# A nanobody against a 4-fold beta flower protein

The starting design was a 124-residue nanobody, modelled with residues from all three of its CDR loops resting on a 4-fold beta flower protein from Alphaproteobacteria. All structures and binding changes described here came from computer prediction, and none was measured. Residues are numbered sequentially along each chain, without an antibody numbering scheme.

Target: MAISEPLYDRAGRVIAFLLNGDRIISRNGANVAWLRNGSVYNYSGQHLGWWEGDHVRDRNGALMYWQRGASTGLIHPIPQIPPIPPIPPIPPIKPIPAIPPIKPIRRLSWSDSSLPGL

Starting nanobody: QVQLVESGGGLVQAGGSLRLSCAASRRLDDIKAVAWFRQAPGKEREFVAKIWIRAEYKTYGDSVKGRFTISRDNAEYLVYLQMDSLKPEDTAVYYCAARLYGQPSYSGDENLYWGQGTQVTVSS

In CDR1, K32 formed a salt bridge with target E5 and a hydrogen bond with target Q67. In CDR2, W52 lay against target G53 and hydrogen-bonded to its backbone, R54 leaned on target N20 and D22, A55 made a backbone-to-backbone hydrogen bond with target N37, and Y57 covered target G38, W51, E52 and G53. In CDR3, Y101 rested on target I3, N20 and G21 and hydrogen-bonded to the N20 backbone, the backbone of G102 bonded to target E5, and Y106 met target R68.

Each design was made by substitution in the best nanobody so far, called the parent, and was compared with it.

1. With R54S in CDR2, the target was predicted to be engaged better than by the parent. The long arginine had simply leaned on target N20 and D22. Serine lay against G21 and D22 and hydrogen-bonded to both D22 and the N20 backbone. A short side chain appeared to fit this stretch of the target more comfortably, even at the cost of a positive charge beside an aspartate. This design became the parent.

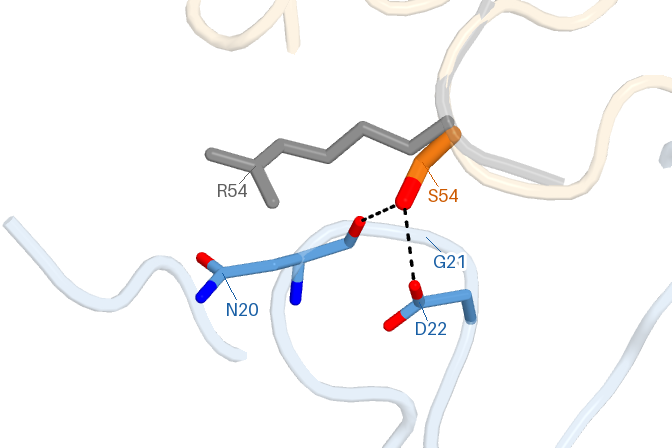
R54S beside target N20, G21 and D22, with the old side chain in gray, the new one in orange and target residues in blue. Each close-up shows one of several predicted models, with close polar atoms joined by dashes; a bond that most other predictions lack is treated as absent in the text.

2. The A33S substitution in CDR1 left predicted affinity about unchanged. Neither alanine nor serine made steady contact with the target, so the added hydroxyl had no evident partner across the interface. The substitution was not kept.

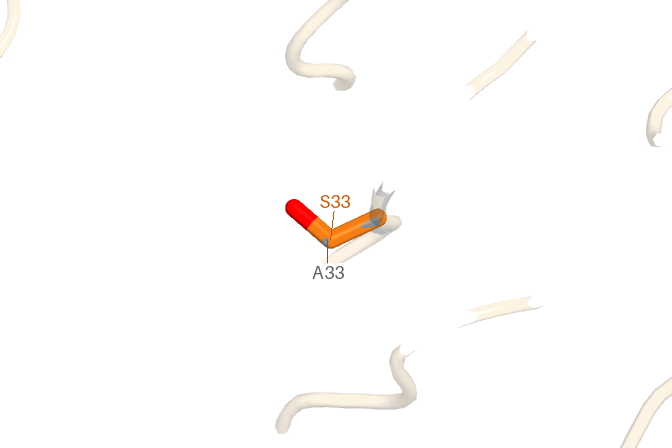
A33S, with no target residue near enough to be drawn.

3. Once the binder acquired K32H in CDR1, the complex was expected to be far less stable. Lysine had formed a salt bridge with target E5, whereas the histidine variant could not be placed on the target with confidence. Histidine is shorter and mostly uncharged at neutral pH, and it probably could not replace that ion pair. K32 was retained.

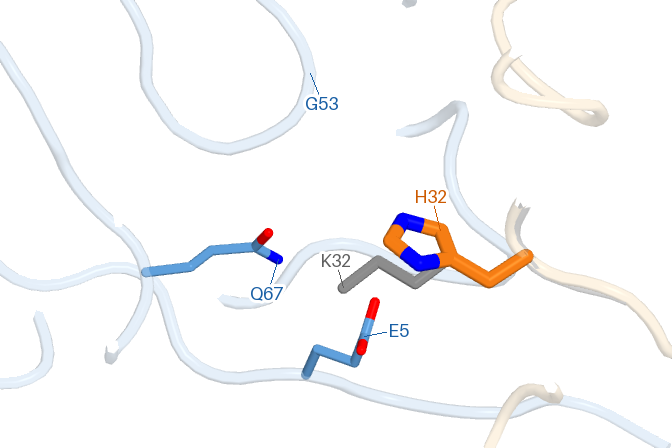
K32H laid onto the parent's pose, with target E5, G53 and Q67.

4. Computationally, the binder carrying S54P bound much less favorably than the parent. Serine had hydrogen-bonded to target N20 and D22, while proline gave no reliable binding arrangement. Proline has no hydroxyl or backbone NH to donate, and its ring restricts the backbone, so it may have distorted this part of CDR2. The parent stood.

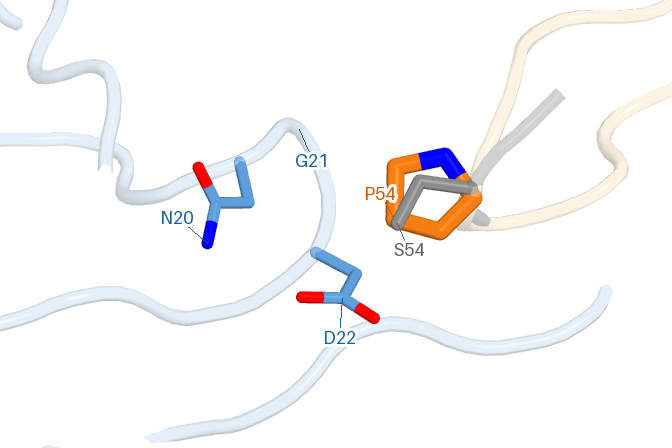
S54P laid onto the parent's pose, with target N20, G21 and D22.

5. With P104V and G108E together in CDR3, modelled engagement of the target improved. Proline had only grazed target R68, but valine settled against it, plausibly using the hydrocarbon portion of the arginine as a nonpolar surface. Position 108 made no steady target contact as either glycine or glutamate. Elsewhere, binder K32 recovered its hydrogen bond to target Q67, which the parent had lacked. Valine made the more visible change, but neither substitution was tested alone, so the gain belonged to the pair. Both were carried forward.

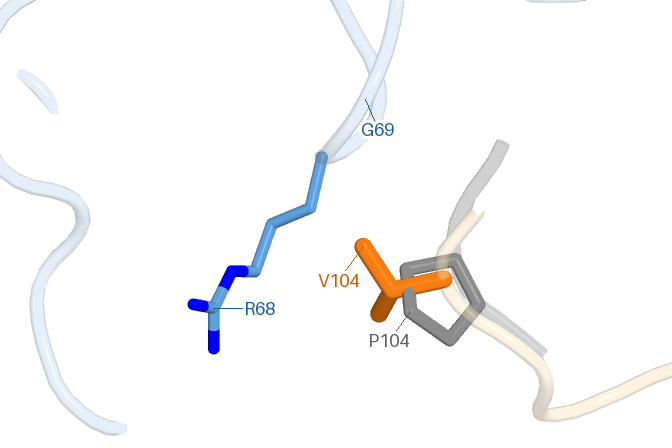
P104V with target R68 and G69.

6. The A55S substitution in CDR2 severely compromised predicted affinity. Like alanine, serine touched target L35 and kept the backbone hydrogen bond with target N37. However, hydrogen bonds from binder K32 to target Q67 and from binder Y57 to target E52 were lost. The local contacts did little to explain so large a decline, although a polar hydroxyl may have been poorly accommodated against leucine. Alanine stayed.

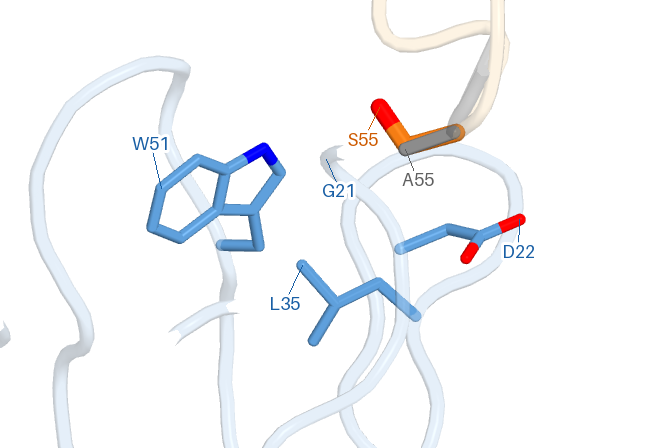
A55S with target G21, D22, L35 and W51.

7. When the binder acquired S54G, the complex was predicted to be more stable. Glycine gave up the serine's hydrogen bonds and only brushed target N20, G21 and D22. In exchange, binder K32 gained close contact with target E5, and the backbone of binder G102 hydrogen-bonded to that same glutamate. Removing the side chain may have let the nanobody seat itself better around E5, a benefit that seemingly outweighed the local bonds. This design became the parent.

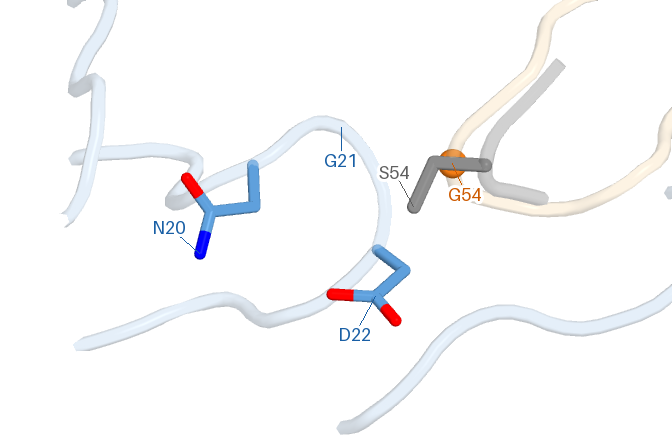
S54G with target N20, G21 and D22.

8. In the computation, the binder carrying G54L compared very unfavorably with the parent. Glycine had sat lightly beside target N20, G21 and D22, and with leucine no dependable complex emerged. A branched, nonpolar side chain was probably too bulky for this close and polar approach. Glycine was retained.

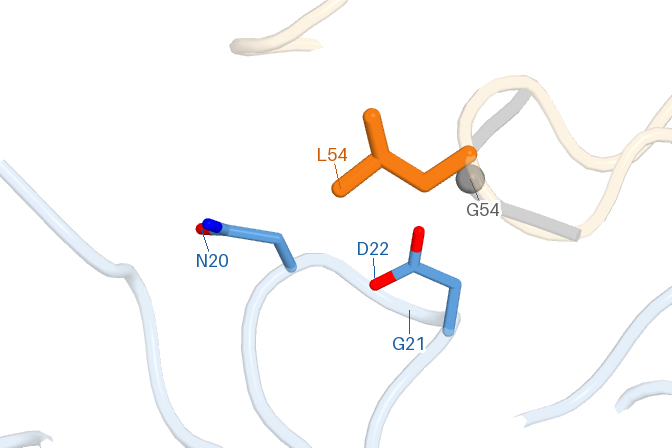
G54L laid onto the parent's pose, with target N20, G21 and D22.

9. With Y57R in CDR2, the target was predicted to be engaged far less well. Tyrosine had spread over target G38, W51, E52 and G53. Arginine concentrated on E52, forming a salt bridge and a hydrogen bond to its backbone, but brought a positive charge close to target K103 and R106. Binder K32 also lost its close fit against E5, A55 its contact with L35, and Y101 its hydrogen bond to N20. Repulsion and lost nonpolar contact probably outweighed the new ion pair, and the substitution was dropped.

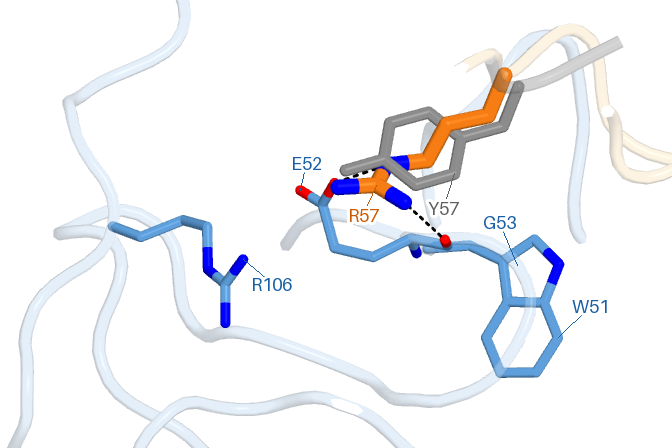
Y57R, with the parent laid onto the new pose, beside target W51, E52, G53 and R106.

10. The paired CDR2 substitutions E56L and Y57W sharply reduced predicted affinity. In the parent, glutamate had skimmed target N37 and tyrosine had covered the patch around target W51. The variant's position on the target was uncertain. The larger indole might have crowded the patch, or the loop might have needed its glutamate, but the two effects could not be separated. Neither substitution was kept.

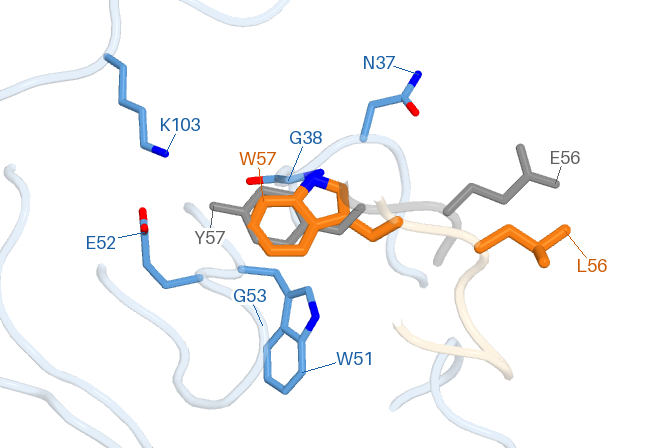
Y57W and E56L with target N37, G38, W51, E52, G53 and K103.

11. With A55T introduced, the complex was expected to be much less stable. Alanine had fitted against target L35 while its backbone bonded to target N37, and threonine yielded no convincing placement. Together with the serine result, this suggested a snug site that suited a methyl group and tolerated neither a hydroxyl nor extra bulk. The parent was unchanged.

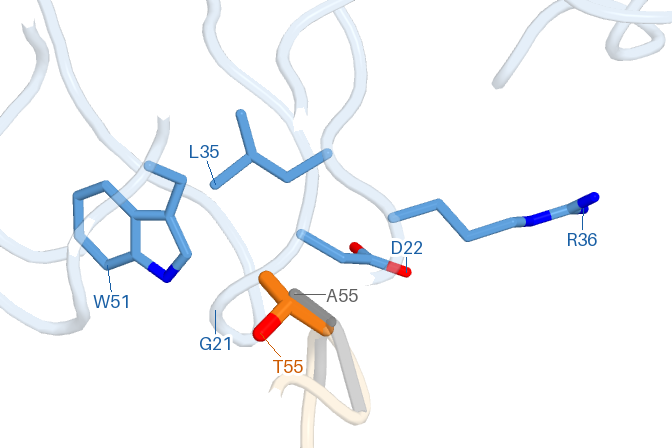
A55T laid onto the parent's pose, with target G21, D22, L35, R36 and W51.

12. Computationally, the binder carrying G54R, which restored the starting residue, bound far less favorably than the parent. Arginine made more local contact than glycine, leaning on target N20 and D22 and hydrogen-bonding to the N20 backbone. Yet binder K32 lost the close contact with target E5 that had appeared with glycine. Bulk at position 54 again seemed to hinder seating elsewhere, and glycine stayed.

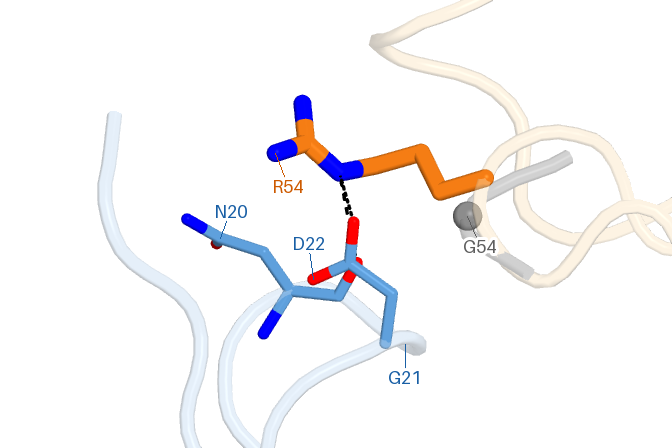
G54R with target N20, G21 and D22.

13. With D29T in CDR1 and G54Y in CDR2, predicted engagement was far worse than the parent's. Aspartate had made no steady target contact, glycine had lightly touched target N20, G21 and D22, and the variant could not be confidently positioned. Crowding by tyrosine would fit the leucine and arginine results, although a contribution from D29T could not be excluded. Both were discarded.

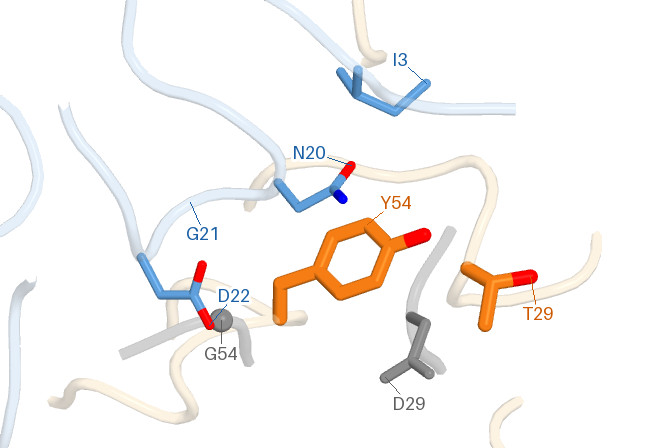
G54Y and D29T with target I3, N20, G21 and D22.

14. The G102E substitution in CDR3 greatly weakened predicted affinity. The glycine backbone had hydrogen-bonded to target E5, whereas glutamate held no steady contact. Binder Y101 gained a hydrogen bond to the target G21 backbone but no longer lay against N20. Binder K32 loosened against E5, and V104 left R68. Adding bulk and negative charge beside a target glutamate probably displaced the loop. G102 was retained.

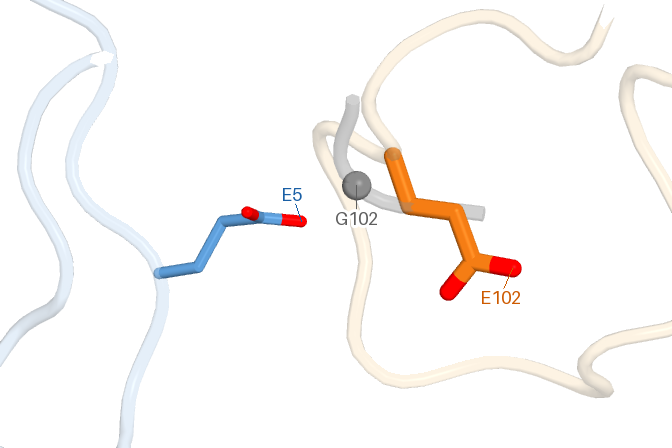
G102E with target E5.

15. After the binder acquired K32Y and G54R, the modelled complex was far less stable. Tyrosine kept the hydrogen bond to target Q67 and touched G21, but the salt bridge with E5 was gone. Arginine again leaned on target N20 and D22. Binder E56 gained a salt bridge with target R36, while Y101 lost contact with E5 and G21, and V104 with R68. Because G54R alone had already caused a large predicted decline, the cost of K32Y could not be isolated. The parent stood.

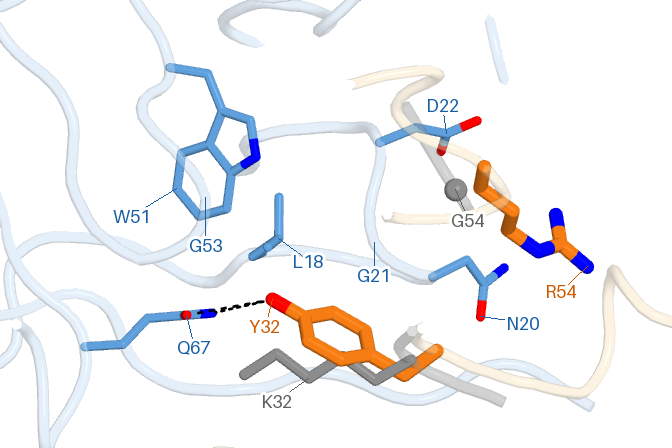
K32Y and G54R with target L18, N20, G21, D22, W51, G53 and Q67.

16. In the prediction, the binder carrying E56T in CDR2 bound much less favorably than the parent. Both glutamate and threonine only grazed target N37. Binder Y57 lost its contact with target W51, and binder Y106 shifted from target G69 to R68. The contacts at position 56 did not explain the result, though an effect on the shape of CDR2 was possible. Glutamate stayed.

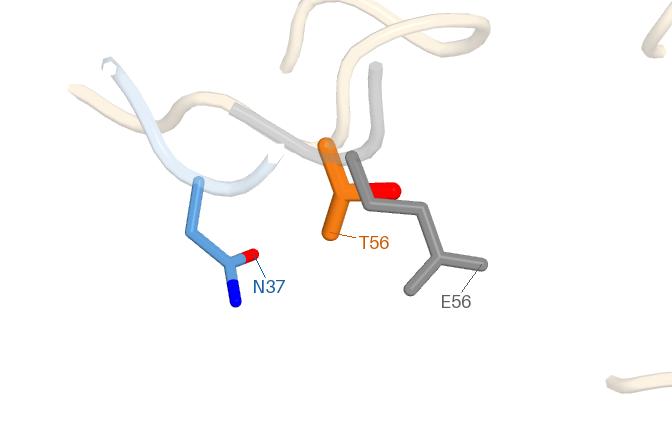
E56T with target N37.

17. With Y57L in place, the target was predicted to be engaged about as well as by the parent. Leucine rested against target N37 and E52, in place of tyrosine's broader coverage of G38, W51, E52 and G53. An aromatic ring was therefore apparently dispensable, and an uncharged, hydrophobic side chain of moderate size could serve. With no clear gain, tyrosine was kept.

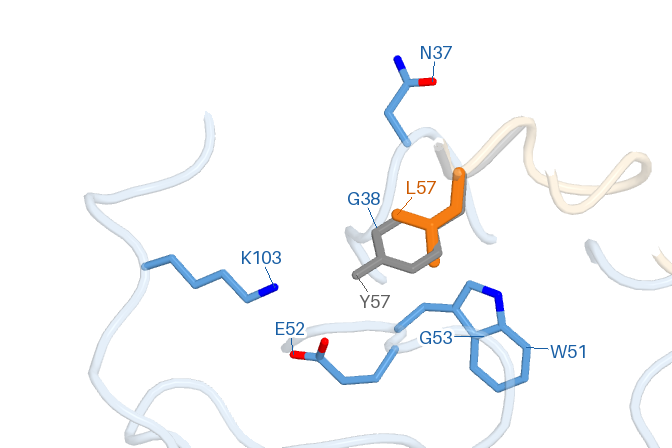
Y57L with target N37, G38, W51, E52, G53 and K103.

The best design overall was design 7, which differed from the start by R54G, P104V and G108E. Its interface was modelled with confidence, and it was predicted to bind far better than the starting nanobody.

Final nanobody: QVQLVESGGGLVQAGGSLRLSCAASRRLDDIKAVAWFRQAPGKEREFVAKIWIGAEYKTYGDSVKGRFTISRDNAEYLVYLQMDSLKPEDTAVYYCAARLYGQVSYSEDENLYWGQGTQVTVSS

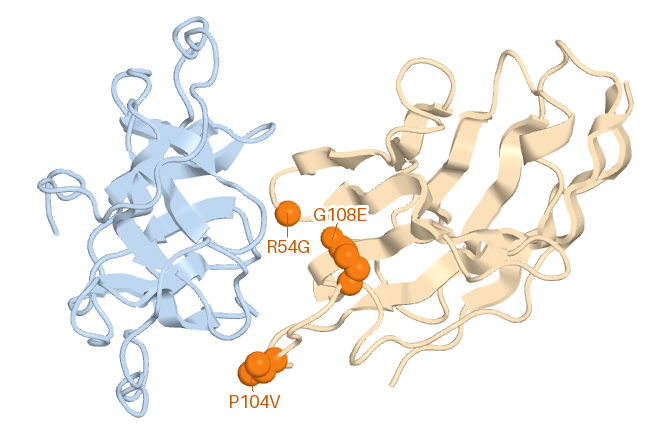
The final complex, with the target in pale blue, the binder in pale orange and side chains that differ from the start as orange spheres.

The predictions favored a binder that held target E5 with both a lysine at position 32 and the backbone of a glycine at 102. In CDR2, they favored minimal bulk at 54, where glycine surpassed serine and serine surpassed arginine, and alanine at 55 against target L35. Position 57 accepted tyrosine or leucine beside target E52, and glutamate was preferred at 56 for reasons that remained unclear. Binder W52 on target G53, Y101 across target I3, E5, N20 and G21, and Y106 on target G69 completed the interface, although none was varied. Valine at 104, against target R68, was favored in combination with E108.

The predictions disfavored proline or large side chains at 54, hydroxyl-bearing residues at 55, histidine at 32, glutamate at 102, and a positive charge at 57 near target K103 and R106. On this surface, an added hydrogen bond or salt bridge did not compensate for disturbing the fit of the loops around it.